# Substitutions in an antibody Fv against a hemerythrin-like domain

The target was a hemerythrin-like domain-containing protein from the Parcubacteria group.

Target sequence: MSKAVAILMEEHQKILKVIQALLKQCDMVEKKGLVNLDFFAKAIDFIKNYADKFHHAKEEDILFVELNKDSAAMHCNPIQQMLYEHDLGRNCVKELEIGVKKNDPAKVLNGGRGYVNLLQQHIYKEDNILYPMADEALNNKAKNEILAKFEEVAKKYSETNKKYELFLNDL

Starting Fv, with heavy (H:) and light (L:) chains each numbered sequentially: VH: EVQLLESGGGLVQPGGSLRLSCAASGFTFSDDNMAWVRQAPGKGLEWVSLLSKRGGAAYYADSVKGRFTISRDNSKNTLFLQMNRLRVEDTAVYFCVRDLFPVEDEEDLWGRGTLVTVSS VL: DIQMTQSPSTLSASVGDRVTMTCRASQTIESWLAWYQQKPGKAPKLLIYQASNLQSGIPSRFSGSGSGTEFTLTISSLQPDDVATYYCQQQESTPTFGLGTKVEIK

Modelled complex:
Amino acid sequence: MSKAVAILMEEHQKILKVIQALLKQCDMVEKKGLVNLDFFAKAIDFIKNYADKFHHAKEEDILFVELNKDSAAMHCNPIQQMLYEHDLGRNCVKELEIGVKKNDPAKVLNGGRGYVNLLQQHIYKEDNILYPMADEALNNKAKNEILAKFEEVAKKYSETNKKYELFLNDL
Amino acid sequence: EVQLLESGGGLVQPGGSLRLSCAASGFTFSDDNMAWVRQAPGKGLEWVSLLSKRGGAAYYADSVKGRFTISRDNSKNTLFLQMNRLRVEDTAVYFCVRDLFPVEDEEDLWGRGTLVTVSS
Amino acid sequence: DIQMTQSPSTLSASVGDRVTMTCRASQTIESWLAWYQQKPGKAPKLLIYQASNLQSGIPSRFSGSGSGTEFTLTISSLQPDDVATYYCQQQESTPTFGLGTKVEIK
Repeated sequence: MSKAVAILMEEHQKILKVIQALLKQCDMVEKKGLVNLDFFAKAIDFIKNYADKFHHAKEEDILFVELNKDSAAMHCNPIQQMLYEHDLGRNCVKELEIGVKKNDPAKVLNGGRGYVNLLQQHIYKEDNILYPMADEALNNKAKNEILAKFEEVAKKYSETNKKYELFLNDL
Repeated sequence: EVQLLESGGGLVQPGGSLRLSCAASGFTFSDDNMAWVRQAPGKGLEWVSLLSKRGGAAYYADSVKGRFTISRDNSKNTLFLQMNRLRVEDTAVYFCVRDLFPVEDEEDLWGRGTLVTVSS
Repeated sequence: DIQMTQSPSTLSASVGDRVTMTCRASQTIESWLAWYQQKPGKAPKLLIYQASNLQSGIPSRFSGSGSGTEFTLTISSLQPDDVATYYCQQQESTPTFGLGTKVEIK
């Protein structure tokens, strides 16, 4: 397992922790009909910035770009499906965000649970299918270039990500 | 007033090319995923292509992959479909669609469609 | 591509009847299914998203159910305004539509 893939898988564990907390809060919304605005605002911020602008952007702009250079040797459907699921997840977050803004428990539940269910299966497919395929398809030069670009992104987001580490610790 | 208006359809021979346009008005175009869906005369709906709002992720049906290119110009609120190497089976009404995953309070938004006829 | 099979292709019923139609996916799509209504000469209109969620502004006589590979659209009391063709669409991957169910009044 390359160091680049290991970084992405570690980030998945953080995302899984947040979506587990999100699922619990959705259960409370269903049970009590009340939306914990502070939690949902922080969760949405984490999803839009850590999970999407930081983590998925590394996949979309760096990893998948390198994999597409060899896509004639790989089946292209895995990458296209992962990109599609990223967009589907963004749509779930949009519904969740509308539900929180309008204090609409039904939209919070639909968007929140939709996101949890999607991301759990998405992460499973990336960790167990796509990432092993990527490690087999990429040579060491490409893996090192990806790692260097991941380290540049991590440096760029180092201050922003401190906020998310605090959020994760309070879950 | 929120609307989508397609143009650029017409009669073309097999192997030819057309470029479809979709003008959007009444909403912030750059905030939405955009798609093309087609319907052959007397037939059902077929999804053709989707362009992500992140501006570069494009998805295509297998039947058009490599021949069609979806793009947008956000400064002109316009979606495009470049159709090359057209075949008789591409004959259809082509709809421009905002976001095939509507979760807003607003209804889903479809254009009126533009007819493409591929015939010798 | 995920194939969507709709049945029946045509359905005739009387006003007030309970009407059901089905949609089957070639592989699991979980709950990522939409139902559309299309009247002749019109663009399609979304009825149901994520298998069971009623879109805003759609009458409550429409309902959707199912998950995995088997899905049902139900009209609890058929109205003349419901004469249309109904399409299911999977959204788990690059979208695909069924061939449609045409609903007619006897």

Every structure and outcome here was predicted by computer, and none was measured.

## 1. H:Ser52→His + H:Asp105→Gln

H:Ser52 hydrogen-bonded to target Asp87, and H:Asp105 formed a salt bridge with target Lys102. This variant was expected to bind more weakly than the starting design, which remained the working design. It could not be placed reliably on the target, so neither substitution could be singled out.

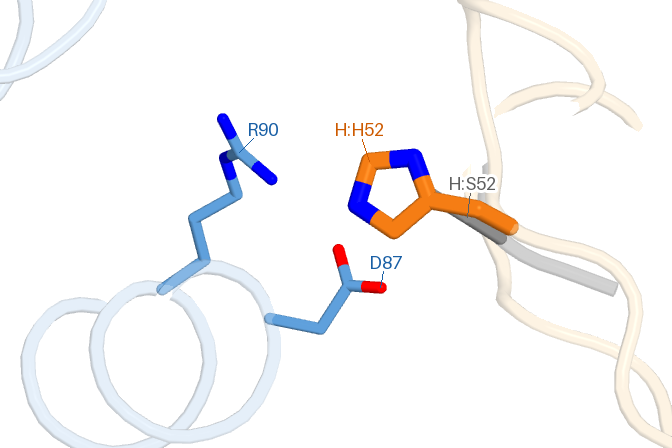
H:Ser52→His, laid onto the earlier pose near target Asp87 and Arg90, with the old side chain gray, the new one orange and target residues blue. Only one of the repeated predictions is pictured each time, with dashes for its possible hydrogen bonds; the description keeps to bonds found in a majority of the models.

## 2. H:Ala57→Arg

H:Ala57, in CDR-H2, had no consistent contact with the target. Predicted binding after the substitution was better, and this candidate became the working design.

The arginine formed salt bridges with target Glu60 and Asp87 and lay against Leu83. Reaching that acidic pair probably outweighed any repulsion from nearby target Arg90.

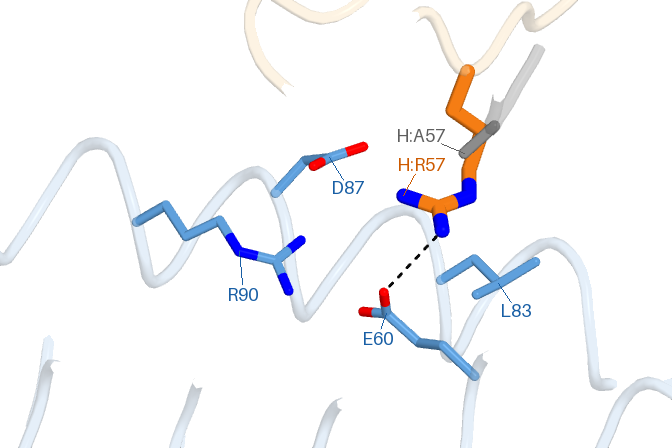
H:Ala57→Arg with target Glu60, Leu83, Asp87 and Arg90.

## 3. H:Tyr59→His + L:Ser93→Asn

H:Tyr59 rested on target Leu83, Tyr84 and Asp87, hydrogen-bonding to Asp87 and the Leu83 backbone. L:Ser93 made a backbone hydrogen bond to target Tyr84. Once both substitutions were introduced, the modelled interaction weakened greatly, and they were dropped.

No dependable binding arrangement emerged. Both positions bordered target Tyr84, so either substitution, or their combination, might have disturbed that region.

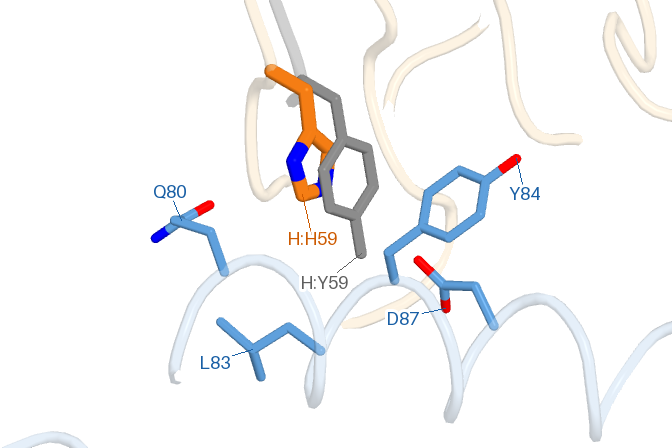
H:Tyr59→His with target Gln80, Leu83, Tyr84 and Asp87.

## 4. L:Glu92→Arg

L:Glu92, in CDR-L3, made a salt bridge with target Lys125 and a backbone hydrogen bond to Gln81, but sat near the like-charged Glu85. When introduced into the working design, arginine improved predicted binding and was kept.

It preserved the backbone bond, paired with target Glu85 and hydrogen-bonded to Gln121, while Lys125 became the like-charged neighbor. Either charge thus met both attraction and repulsion here. Arginine's reach to Gln121 may have tipped the balance.

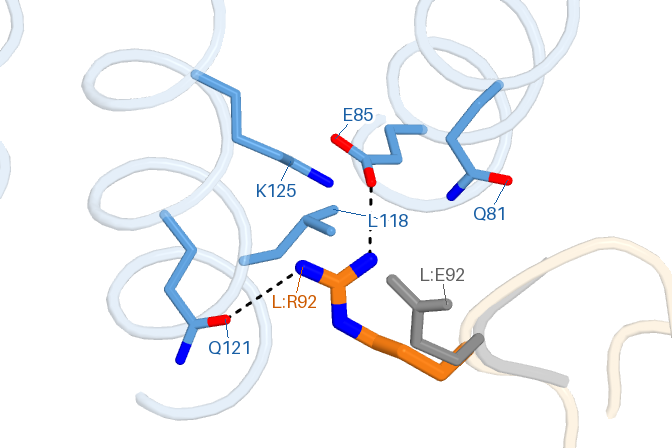
L:Glu92→Arg with target Gln81, Glu85, Gln121 and Lys125.

## 5. H:Asn33→Thr + L:Arg92→Trp

H:Asn33 only grazed target Asn91, while L:Arg92 engaged target Gln81, Glu85 and Gln121. According to the prediction, this pair made the binder far worse at holding the target, and the working design stood.

The complex was too uncertain to read contacts from. Tryptophan could not have kept the Glu85 salt bridge, which was a plausible cause, though the threonine may also have mattered.

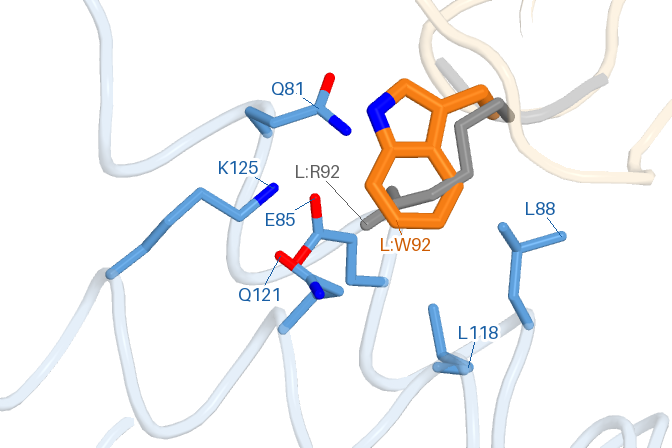
L:Arg92→Trp with target Glu85, Gln121 and Lys125.

## 6. L:Trp32→Phe + L:Thr94→Pro

L:Trp32 covered target Leu88, Cys92 and Gly114, and L:Thr94 brushed target Gln80, Gln81 and Tyr84. The short version for this pair: likely better binding. Both were carried forward.

Phenylalanine kept the tryptophan's contacts and added target Leu118, while proline settled against target Tyr84. The smaller ring perhaps fitted the hydrophobic patch better, and proline often packs well on aromatics, but their contributions could not be separated.

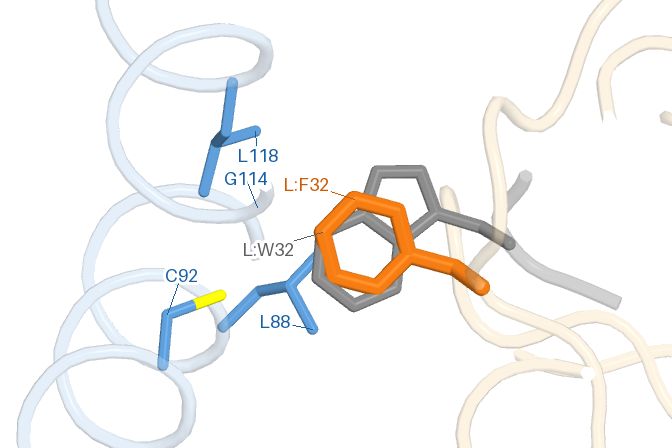
L:Trp32→Phe with target Leu88, Cys92, Gly114 and Leu118.

## 7. L:Gln50→Gly

L:Gln50, in CDR-L2, hydrogen-bonded to target Glu95. The glycine variant was expected to bind more strongly and became the working design.

Glycine gave up that bond and only skimmed target Asn110. Elsewhere, L:Ser93 gained a hydrogen bond to target Gln81, and H:Glu104 replaced H:Val103 against target Ile98. These shifts did not clearly explain the gain.

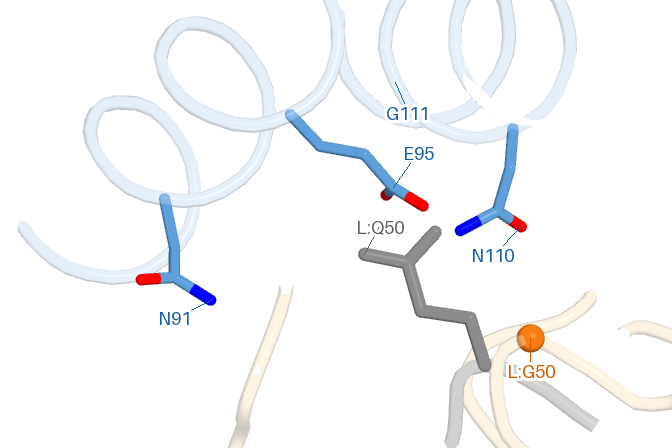
L:Gln50→Gly with target Glu95 and Asn110.

## 8. H:Pro102→Met + L:Gln91→His

H:Pro102, in CDR-H3, had no lasting target contact, and L:Gln91 made a backbone hydrogen bond to target Tyr84. Computed binding after these substitutions was better than the working design's, so both stayed.

Histidine retained the backbone bond, and methionine made only glancing contact with target Glu95. Hydrogen bonds appeared from H:Asn33 to target Asn91 and from L:Glu30 to target Gln121, suggesting an indirect benefit through loop positioning.

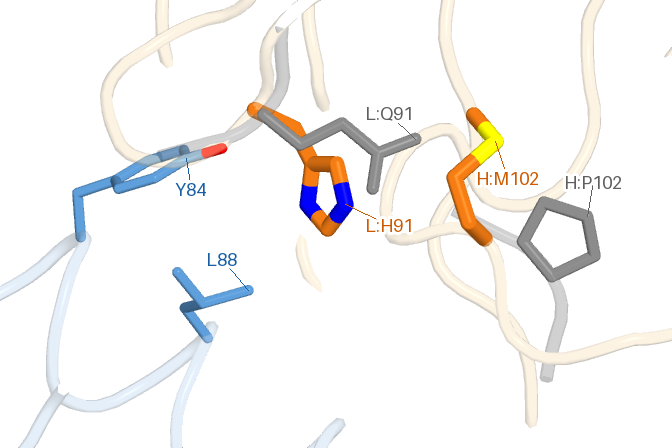
L:Gln91→His + H:Pro102→Met with target Tyr84 and Leu88.

## 9. H:Phe101→Ile + L:Glu30→Asp

H:Phe101 nestled against target Tyr84, Leu88 and Asn91. L:Glu30 touched target Asn117 and hydrogen-bonded to Gln121. Once the pair was introduced, the predicted interaction persisted essentially unaltered, and the working design was retained.

Isoleucine lost target Leu88 and aspartate lost Asn117, but their other contacts survived. Somewhat smaller side chains seemed tolerable at these positions.

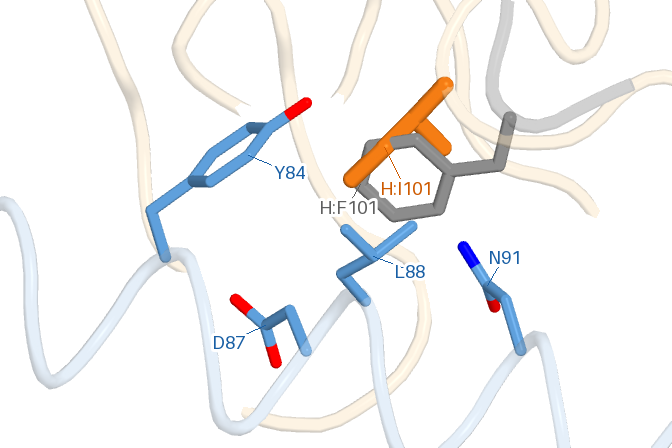
H:Phe101→Ile with target Tyr84, Leu88 and Asn91.

## 10. H:Phe101→Ala + L:Glu30→Ser

The same residues were replaced again, H:Phe101 beside target Tyr84, Leu88 and Asn91, and L:Glu30 beside target Asn117 and Gln121. When introduced together, these substitutions had little effect on predicted binding and were not adopted.

Alanine made no steady contact, and serine hydrogen-bonded to target Asn117 instead of Gln121. Unless serine compensated, the phenylalanine contributed less than its contacts implied.

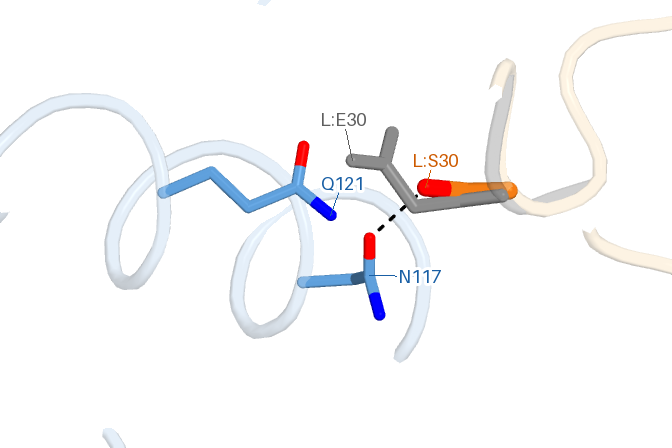
L:Glu30→Ser with target Asn117 and Gln121.

## 11. H:Tyr59→Asn

H:Tyr59 now lay against target Gln80 and Tyr84, with hydrogen bonds to Asp87 and the backbone of Leu83 and Tyr84. According to the prediction, asparagine left the binder about as good at holding the target, and tyrosine stayed.

Asparagine only brushed target Gln80 and Tyr84. New CDR-H3 packing on target Lys94, Glu95 and Lys102 may have offset the loss. Losing this tyrosine therefore looked like an insufficient explanation for candidate 3.

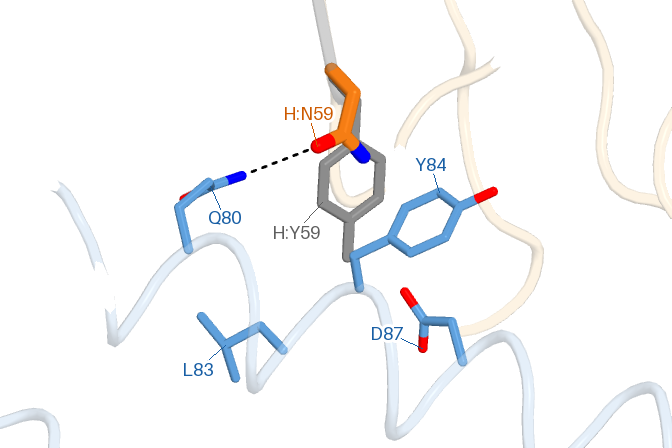
H:Tyr59→Asn with target Gln80, Leu83, Tyr84 and Asp87.

## 12. H:Glu104→Gly + L:Gly50→Leu

H:Glu104 lightly touched target Lys107, as L:Gly50 did target Asn110. The short version here: likely no real change in binding. Neither substitution was kept.

Leucine packed against target Asn110 while L:Tyr49 lost that contact, and the new glycine grazed target Glu95. H:Asp105 and H:Glu106 formed salt bridges with target Lys107 and Lys94, respectively. The interface appeared to rearrange without net benefit.

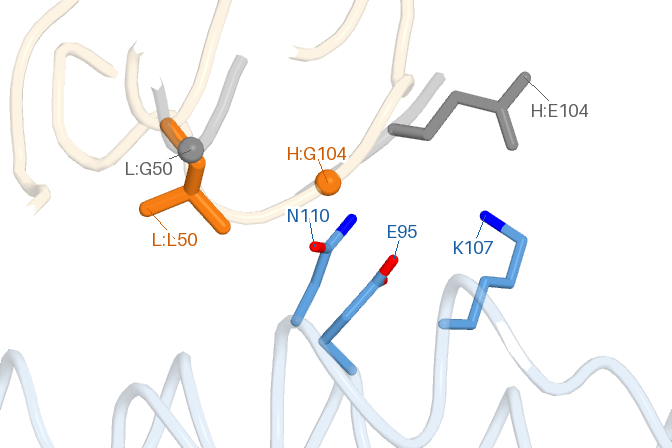
H:Glu104→Gly + L:Gly50→Leu with target Glu95, Lys107 and Asn110.

## 13. H:Ser52→Ile + L:Glu30→Asn

H:Ser52 still hydrogen-bonded to target Asp87, and L:Glu30 contacted target Asn117 and Gln121. This variant was expected to show stronger binding and took over as the working design.

Isoleucine packed against target Asp87, and asparagine kept the Gln121 hydrogen bond. H:Arg54 also no longer sat near target Arg90, possibly easing repulsion. Neither substitution was tested alone, but the serine hydroxyl seemed dispensable.

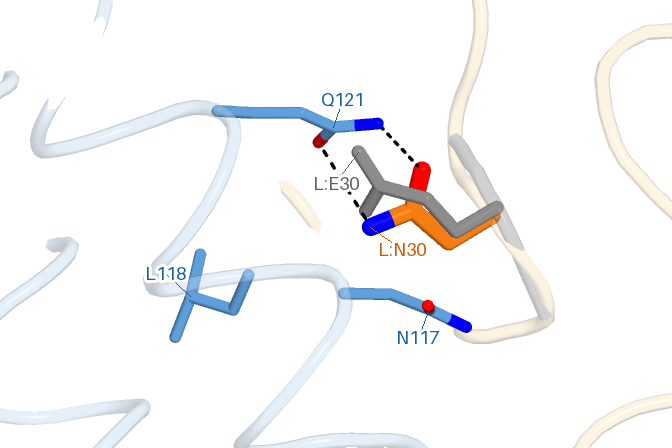
L:Glu30→Asn with target Asn117, Leu118 and Gln121.

## 14. H:Leu50→Arg

H:Leu50, in CDR-H2, made marginal contact with target Tyr84. Predicted binding after this substitution was worse than the working design's, so leucine remained.

Arginine hydrogen-bonded to target Tyr84, but H:Phe101 lost its packing on that ring. A long, charged side chain with no acidic target partner may have cost more than the hydrogen bond returned.

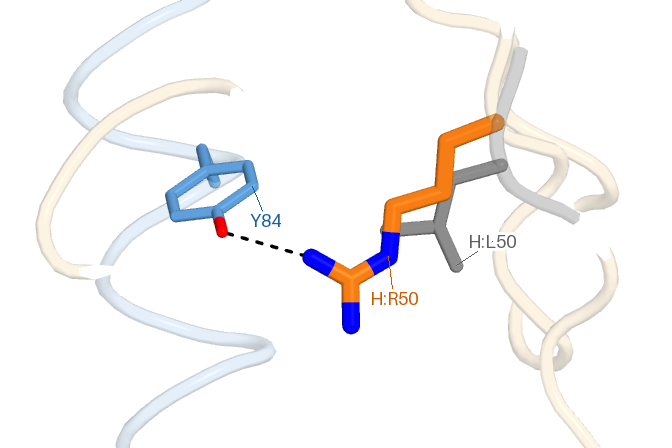
H:Leu50→Arg with target Tyr84.

## The final design and what the target favored

Candidate 13 was the best overall, with a confidently modelled interface and far better predicted binding than the start. It carried H:Ser52→Ile + H:Ala57→Arg + H:Pro102→Met + L:Glu30→Asn + L:Trp32→Phe + L:Gln50→Gly + L:Gln91→His + L:Glu92→Arg + L:Thr94→Pro.

Final sequence: VH: EVQLLESGGGLVQPGGSLRLSCAASGFTFSDDNMAWVRQAPGKGLEWVSLLIKRGGRAYYADSVKGRFTISRDNSKNTLFLQMNRLRVEDTAVYFCVRDLFMVEDEEDLWGRGTLVTVSS VL: DIQMTQSPSTLSASVGDRVTMTCRASQTINSFLAWYQQKPGKAPKLLIYGASNLQSGIPSRFSGSGSGTEFTLTISSLQPDDVATYYCQQHRSPPTFGLGTKVEIK

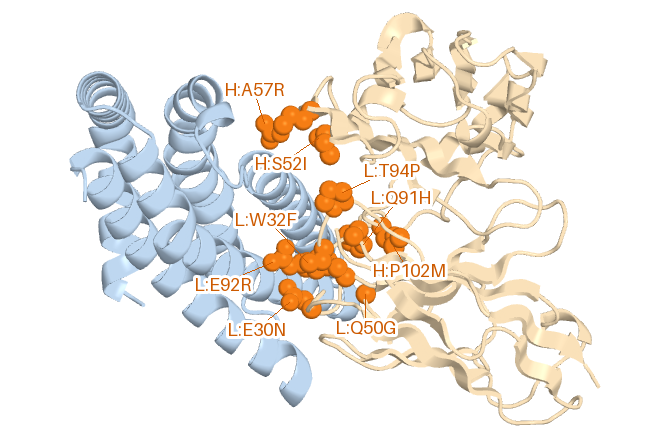
The final complex, with the target pale blue, the binder pale orange and side chains that differ from the start as orange spheres.

The predictions favored arginines that reached acidic residues on the target's helices: H:Arg57 for Glu60 and Asp87, and L:Arg92 for Glu85. Each helped as a lone substitution, as did glycine in place of L:Gln50.

Between these arginines, the favored design set L:Phe32 on the hydrophobic patch of target Leu88, Cys92, Gly114 and Leu118. It surrounded target Tyr84 with packing from L:Pro94 and backbone hydrogen bonds from L:His91 and L:Ser93. Acidic CDR-H3 residues met target Lys94 and Lys102. H:Tyr59 and H:Phe101 looked replaceable despite their broad contacts, and L:30 accepted several polar side chains.

The predictions argued against arginine at H:50, beside target Tyr84. They also disfavored H:His52 with H:Gln105, H:His59 with L:Asn93, and H:Thr33 with L:Trp92, though those warnings applied only to the pairs.